# Mutations in a minibinder against a Flavobacteriaceae WD40 repeat protein

Target, a WD40 repeat protein from Flavobacteriaceae: MYKQLLFISIITLNSLFVSSQNEVKPTNAFDFLSKYQNVRDISISKNHNEVYFTIQSNDEQVSKIAFVTKKNKKWSKPKLVSFSSAHRDIEPFLSGDGLRLYFSSNRPLHDSISKSKDYDIWYVERKSIKDNWSKAINIGAPINSEKDEFYPSVSINKNVYFTVENSKTIGKEDIFVSKWQDNTYSEPENLGTNVNSDGYEFNAFISPNEDFLIYSCYKRDDGFGSGDLYISYRNESGNWEKAKNLGNEINSPALDYCPFYDSQNKMLYFTSKKNIKSSNVLFNTIEEFEEEITKTENGNSRIYKYNIQL

Starting binder, 73 residues: MKYEFSTERDELGNPIYLVFEEGNGLLAAEDEFDDLYDFFEDYLKRKVEESGDEDLEDEYEDALRRLFRGHYA

The two are predicted to dock like this:
Amino acid sequence: MYKQLLFISIITLNSLFVSSQNEVKPTNAFDFLSKYQNVRDISISKNHNEVYFTIQSNDEQVSKIAFVTKKNKKWSKPKLVSFSSAHRDIEPFLSGDGLRLYFSSNRPLHDSISKSKDYDIWYVERKSIKDNWSKAINIGAPINSEKDEFYPSVSINKNVYFTVENSKTIGKEDIFVSKWQDNTYSEPENLGTNVNSDGYEFNAFISPNEDFLIYSCYKRDDGFGSGDLYISYRNESGNWEKAKNLGNEINSPALDYCPFYDSQNKMLYFTSKKNIKSSNVLFNTIEEFEEEITKTENGNSRIYKYNIQL
Amino acid sequence: MKYEFSTERDELGNPIYLVFEEGNGLLAAEDEFDDLYDFFEDYLKRKVEESGDEDLEDEYEDALRRLFRGHYA
Repeated sequence: MYKQLLFISIITLNSLFVSSQNEVKPTNAFDFLSKYQNVRDISISKNHNEVYFTIQSNDEQVSKIAFVTKKNKKWSKPKLVSFSSAHRDIEPFLSGDGLRLYFSSNRPLHDSISKSKDYDIWYVERKSIKDNWSKAINIGAPINSEKDEFYPSVSINKNVYFTVENSKTIGKEDIFVSKWQDNTYSEPENLGTNVNSDGYEFNAFISPNEDFLIYSCYKRDDGFGSGDLYISYRNESGNWEKAKNLGNEINSPALDYCPFYDSQNKMLYFTSKKNIKSSNVLFNTIEEFEEEITKTENGNSRIYKYNIQL
Repeated sequence: MKYEFSTERDELGNPIYLVFEEGNGLLAAEDEFDDLYDFFEDYLKRKVEESGDEDLEDEYEDALRRLFRGHYA
């Protein structure tokens, strides 16, 4: 009797202990991404039938925008976008109506020029979701300049949020907005000190109604290492509130960046360079060694998802 | 280019982050990007302070920006 009670208690404690050790954590975003060693940036159509993302070579020297479409509940094989260039094409953002796709590229302004330039924000457009994309269009001044412009995100009101480092930054890279007013873009405005700091702020997602901003901050005092994801809410006066770290269930010691939020499914997508390092480990079998050197969390960029109400 | 950056892999596939200086070779190798960034930022600050040349400050800020953007671009 005593030994049986102790045995039952041990089994019960082990089951509860194992259950209590399971954590909610980010998971891989989509199965169709699993075959790529280096993927970043994601934008998903409102109807969830199109996904755009960036694929990179292992040394990150070649970057191309790809996409998949859903038909009969199945994803297509990934394809390069029709406007792919010989240059670095990154950071796709699909407009809410699905009729524009914005991106960052260091392609030259004219096809006759072969040398890459600084990064600019470009877009393509189509008359309907069934139509082909146009040729790429440089969004022009005042958004673009001789500086690098990164990570476009566009509200329902067509206000463009992007990352740049220029004479108006508070520190390094900052988040700016250019407002669509009177059929033109306004001069970019720095989002201010509740969003931006002396360090790097980069790669912002704007909610469609501009009521919150998700972006990456490097080396903040409350960070978990490298770049972390932060959120700022816009109050009723239209001012951005002090940003909050999204916490250590989302953020890792590695670079966490390139957010996209799907409000319909309450799903945060983001890119991370998470790495589970091995060091000074003696492997007892070839299988253990092979598993270690083929792991997916290896410091390359990968796209994760996390269920959260923002 | 006065500074070059690269990422290499150790025998287990972990990244190693490197910075090279023209004429001096390898300045540092670190297992974490943040450690390389902190080393290089400190290194550049000391070079500016020792030189007293404000034109070098702009060059060093550009080099630091290139290191940062090379990590995720």

The site included an aromatic patch (target Y200, F202 and Y218) bordered by acidic residues (E165, E173) and lysines (K219, K273, K277). The starting binder met it with two helices, while its first strand reached the target loop carrying N298 and N300.

All structures and the binding calls drawn from them were computed, not measured. Each mutant was made from, and compared with, the baseline: the best design at that point.

## 1. F33L and F68I

The model returned much weaker binding for F33L with F68I. No reliable pose emerged. Binder F33 had only grazed target Y218, whereas F68, in helix 2, had rested on the whole aromatic patch. Losing that flat ring was the likelier cause, although the mutations were not separated.

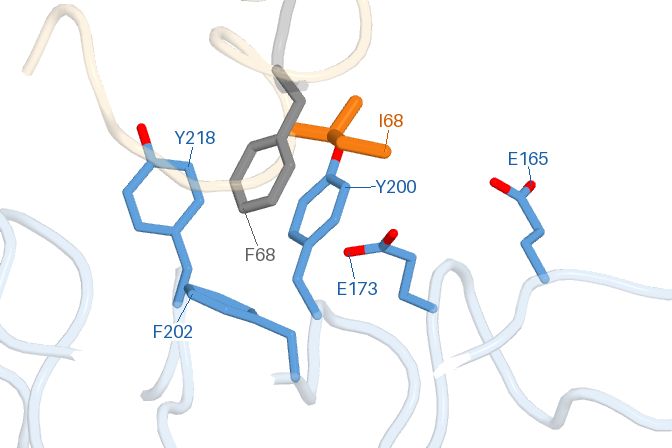
F68I beside target Y200, F202 and Y218, with the old side chain gray, the new one orange and target residues blue. Throughout, dashed lines are the polar contacts of just the one model drawn; the text follows the consensus of the predictions, so the two can differ.

## 2. R65F and R69N

Relative to the baseline, R65F with R69N made a far poorer predicted binder. In helix 2, R65 had lain against target E165, and R69 had contacted target F150 and formed a salt bridge with E173. The mutant could not be placed confidently, plausibly because two positive charges had been removed opposite an acidic surface.

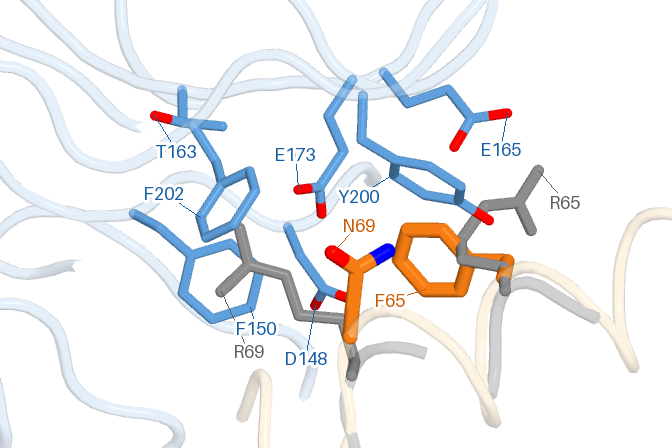
R69N and R65F, laid onto the earlier design's pose, near target D148, F150, E165 and E173.

## 3. R9K and F68W

The model suggested that R9K with F68W lowered affinity. In strand 1, R9 had hydrogen-bonded to target N300 and the backbone of N298; lysine, shorter and with fewer donors, hardly reached either. Binder W68 kept the aromatic contacts and added a hydrogen bond to target E173, so the visible loss lay at position 9.

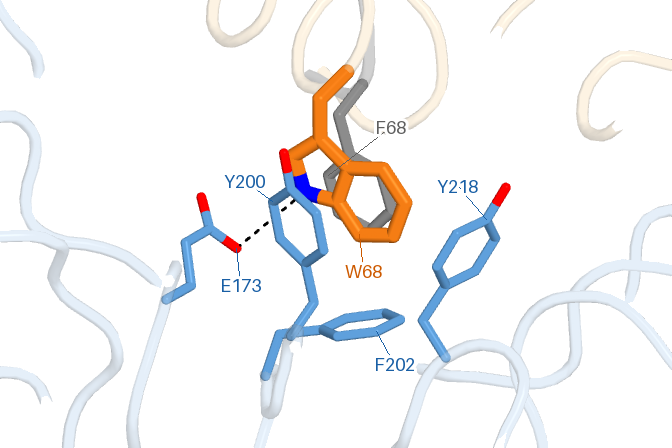
F68W with target E173, Y200, F202 and Y218.

## 4. E32D and Y72W

The change to E32D and Y72W was predicted to be about neutral for binding. The shorter D32 lost the loop's salt bridge to target K277, but neighboring binder D31 formed one, perhaps compensating. In helix 2, W72 retained the backbone hydrogen bond to target R40 and the packing on L255, and exchanged F202 for Y218. The baseline was kept.

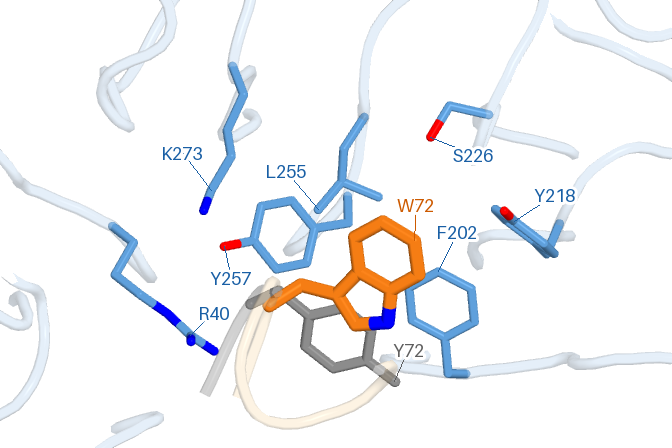
Y72W with target R40, F202, Y218 and L255.

## 5. L12I and L64W

With L12I and L64W on the binder, predicted affinity decreased. Loop residue 12 lay against target S278 before and after. In helix 2, L64 had skimmed target K172 and Y200, and tryptophan found no lasting partner. These small contact changes did not explain the loss.

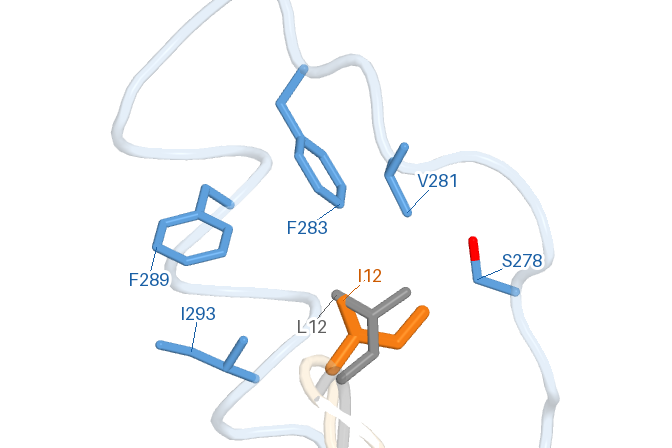
L12I near target S278, V281 and F283.

## 6. R65E and Y72F

For R65E with Y72F, the computed binding call was essentially unchanged. Binder E65 brought a negative charge close to target E165 and E173, yet was tolerated. Binder F72 lost the backbone hydrogen bond to target R40 but kept F202 and L255 and added Y218. Neither R65 nor the Y72 hydroxyl appeared essential here, and the baseline stood.

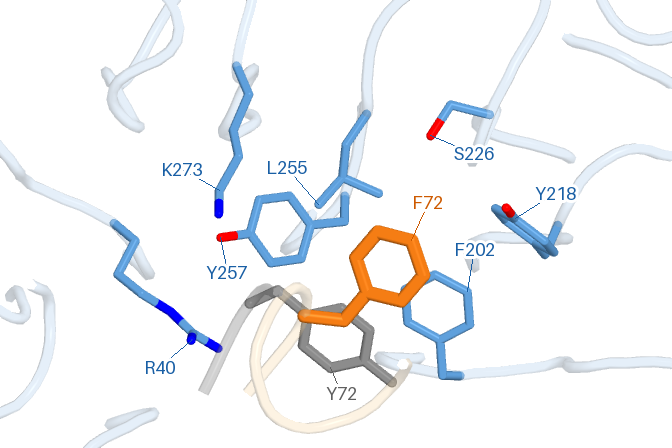
Y72F with target R40, F202, Y218 and L255.

## 7. R9L and E32A

Modelled binding was impaired by R9L with E32A. Leucine could not replace the hydrogen bonds from R9 to target N298 and N300, and alanine gave up the salt bridge to target K277. Binder Y37 also stopped packing on target Y200. Because the E32 bridge had been dispensable in mutant 4, position 9 was the stronger suspect.

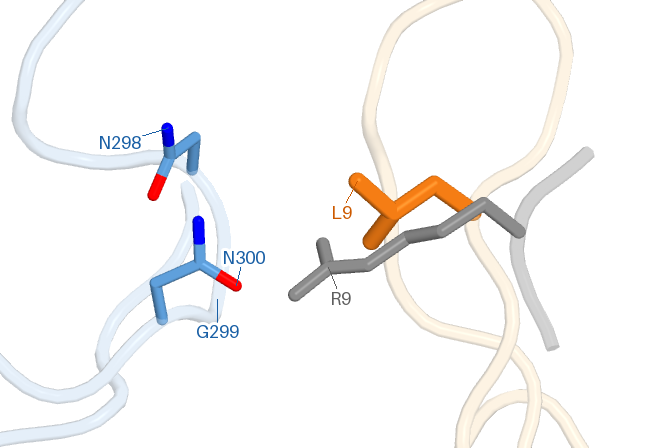
R9L beside target N298, G299 and N300.

## 8. Y37K and A73K

Y37K with A73K yielded a far poorer predicted binder, for which no dependable pose was found. In helix 1, Y37 had hydrogen-bonded to target Y200 and packed against Y200 and Y218. The C-terminal A73 had sat loosely by target R40, Q56 and R88. Either losing the ring or adding a lysine near two arginines could have been responsible.

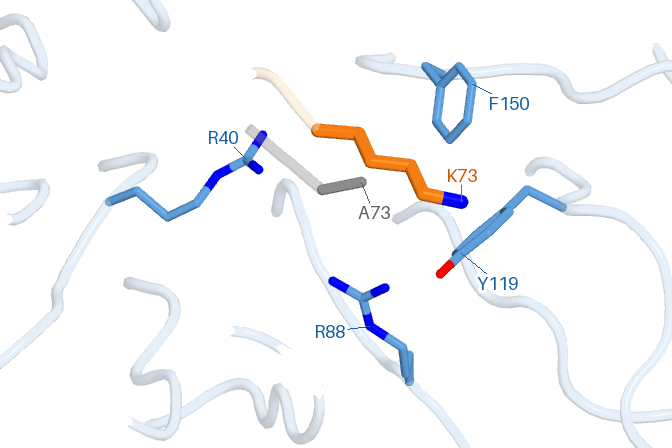
A73K near target R40, R88, Y119 and F150.

## 9. N14R and H71Y

The model suggested that N14R with H71Y raised affinity. In strand 2, N14 had made only glancing contacts, whereas arginine hydrogen-bonded to the backbone of target S278. In helix 2, Y71 preserved the histidine's packing and backbone hydrogen bond with target K273 and extended onto S226 and L255, probably filling that space better. Binder R69 also gained a salt bridge to target D148. Both mutations entered the baseline.

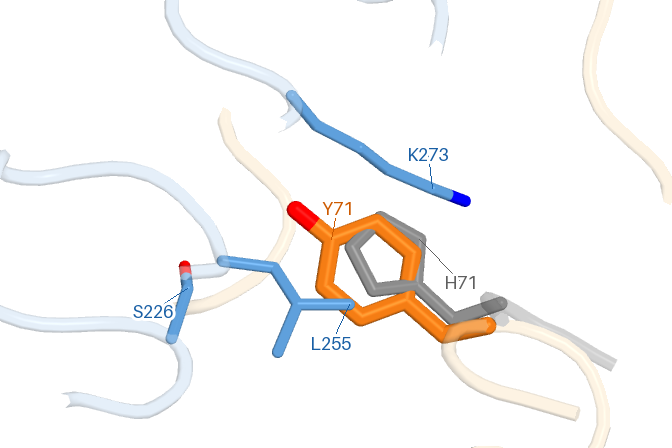
H71Y with target S226, L255 and K273.

## 10. R9H and F33T

The R9H and F33T pair was predicted to be strongly destabilizing for binding. Binder H9 kept a hydrogen bond to target N300 and contacted N58, but lost the bond to N298. Position 33, in helix 1, stayed at the fringe of the interface. The pose shifted, and binder D31 and E61 lost their links to target K277 and K172, respectively. F33 may have helped support the binder's own fold.

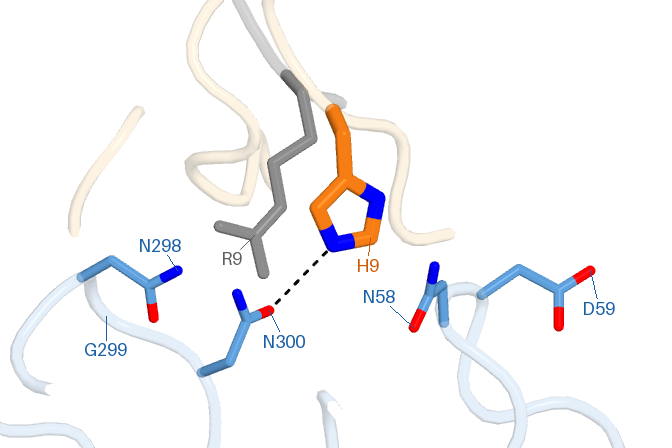
R9H near target N58, N298 and N300.

## 11. T7I and D34T

With T7I and D34T, computed affinity increased over the baseline. In strand 1, I7 packed against target E60, where threonine had lacked a stable contact. In helix 1, D34 had hydrogen-bonded to target Y218 and S226; T34 packed against both instead. A neutral side chain may have been cheaper to bury there than a carboxylate. Binder R14 moved its hydrogen bonding from target S278 to N275 and the I276 backbone. Both mutations were carried forward.

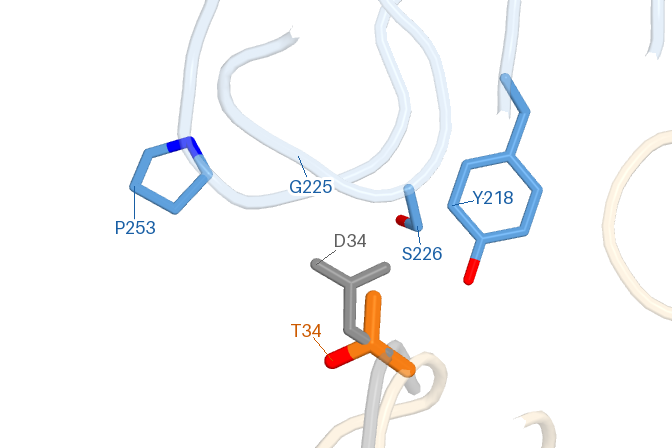
D34T with target Y218, G225 and S226.

## 12. Y37E and A73W

The predicted call for Y37E with A73W was greatly weakened binding. Binder E37 formed a salt bridge with target K219 and bonded to Y218, but lost Y200, while binder D38 lost its own bridge to K219. Binder W73 kept the backbone hydrogen bonds to target R40 and R88 and the F150 contact, adding Y119. Together with mutant 8, this suggested a need for the Y37 ring, although both mutants also enlarged residue 73.

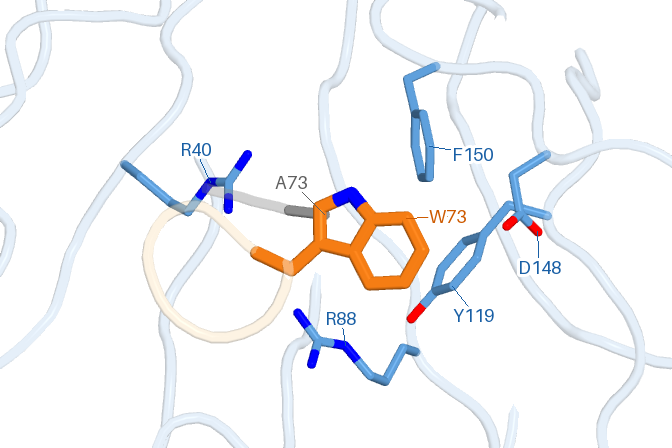
A73W with target R40, R88, Y119 and F150.

## 13. I7T and R14N

The model returned roughly unaltered binding for the reversions I7T and R14N. Binder T7 lost contact with target E60. Binder N14 gave up the arginine's salt bridge to target E292 and its packing on K277 and N298, but hydrogen-bonded to N275 and K295, where the arginine had faced a like charge. Only H71Y and D34T now distinguished this mutant from the start, implying that together they carried most of the gain. The baseline retained I7 and R14.

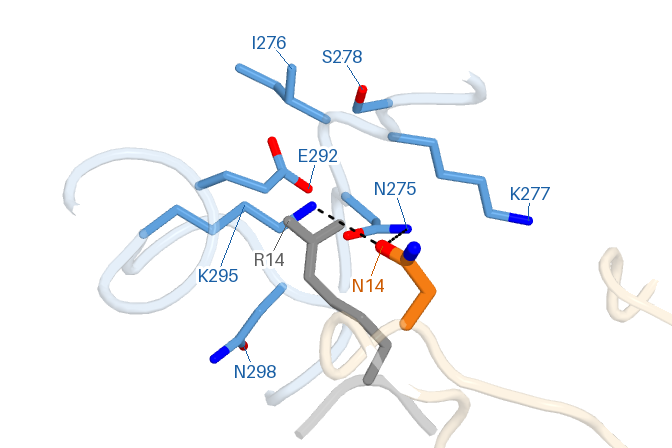
R14N with target N275, K277, E292, K295 and N298.

## 14. G70H and Y72W

Against the baseline, G70H with Y72W made a much poorer predicted binder. In helix 2, H70 merely brushed target E60, Q61 and R88. Binder W72 settled on the aromatic patch, losing the tyrosine's hydrogen bonds to target R40 and E173 and its contact with Y257. Since Y72W had been tolerated in mutant 4, either position 70 had little room or the newer baseline depended more on Y72.

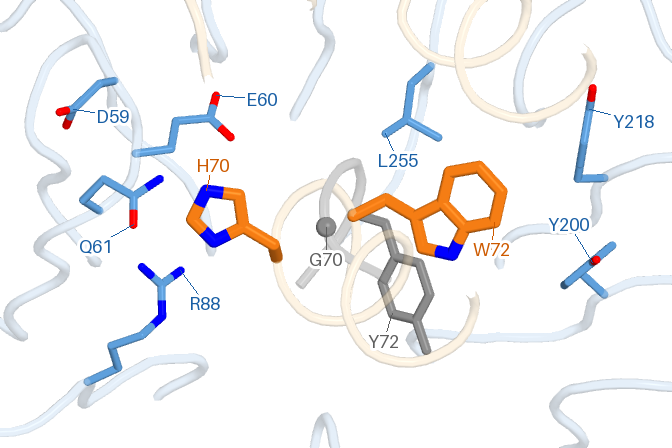
Y72W and G70H near target E60, Q61, R88, Y200 and Y218.

## 15. R14Y and Y72F

The model suggested that R14Y with Y72F left affinity far lower. Binder Y14 replaced the salt bridge to target E292 with hydrogen bonds to E292 and K295, and lost those to N275 and I276. Binder F72 still contacted target R40 and F202 but lost E173 and Y257. Y72F had been tolerated in mutant 6, so the cause could have been the ring at position 14 or a hydroxyl bond to E173 that the starting design had lacked.

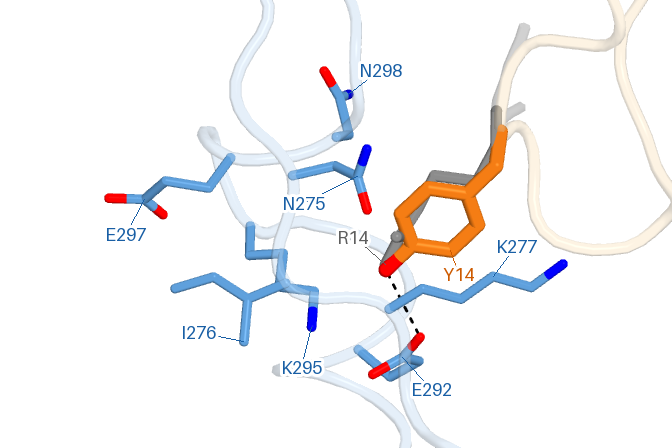
R14Y with target N275, K277, E292, K295 and N298.

## 16. F68W and A73Q

The change to F68W and A73Q was computed to be strongly destabilizing for binding. Binder W68 covered the same aromatic patch, and Q73 kept target R88 and F150 while its backbone traded R40 for Q56. Farther away, binder I7, R9 and R14 lost contacts with target E60, N58 and N275, respectively. The local contacts hardly explained so large a drop, though the added bulk may have altered how the binder sat.

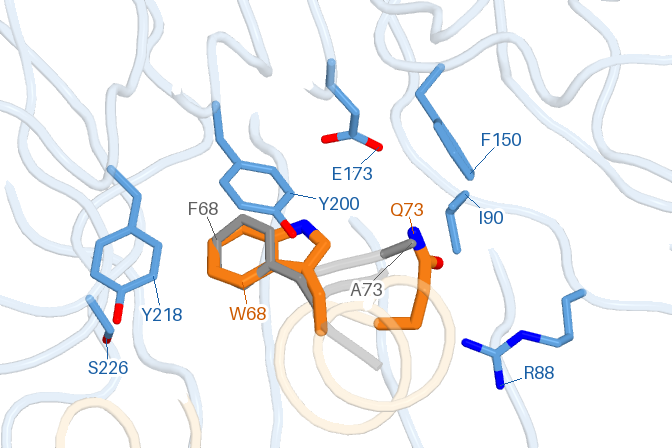
A73Q and F68W near target R88, F150, Y200 and Y218.

## 17. I7K and R69E

With I7K and R69E, predicted affinity fell sharply. Binder K7 only skimmed target E60. Binder E69 still touched target F150, but put a negative charge beside D148 and E173, both formerly salt-bridged to the arginine. Repulsion was the likely cause, consistent with the loss of R69 in mutant 2, and a new bridge from binder R65 to target D148 did not make up for it.

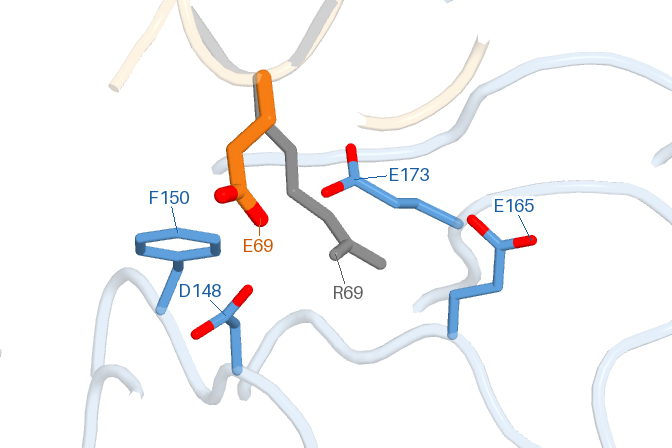
R69E with target D148, F150, E165 and E173.

## Best design and target preferences

Mutant 11 was the best design overall. It carried T7I, N14R, D34T and H71Y, had a confidently modelled interface, and was predicted to bind far better than the start.

Final binder: MKYEFSIERDELGRPIYLVFEEGNGLLAAEDEFTDLYDFFEDYLKRKVEESGDEDLEDEYEDALRRLFRGYYA

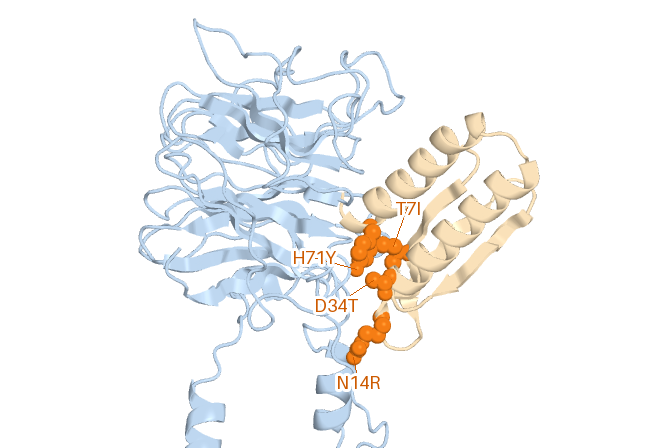
The final complex, with the target pale blue, the binder pale orange and side chains that differ from the start as orange spheres.

Because mutations came in pairs, preferences at single positions remain inferences. The predictions favored a core of binder aromatics: Y37 and F68 on the target's Y200 and Y218 patch, Y71 against target S226, L255 and K273, and Y72 between target F202 and E173. Beside target Y218 and S226, they favored a small neutral threonine at binder position 34.

Around that core, they favored arginine at binder position 69, facing target D148 and E173, and at position 9, reaching the target's N300 loop. Binder positions 7, 32 and 65 appeared more forgiving, and position 14 accepted arginine or asparagine.

The predictions argued against a negative charge at binder position 69, charged replacements for Y37, isoleucine or tryptophan at 68, and larger side chains at 64, 70 or 73. They also favored keeping F33 despite its slight target contact, and keeping Y72 once the other improvements were in place.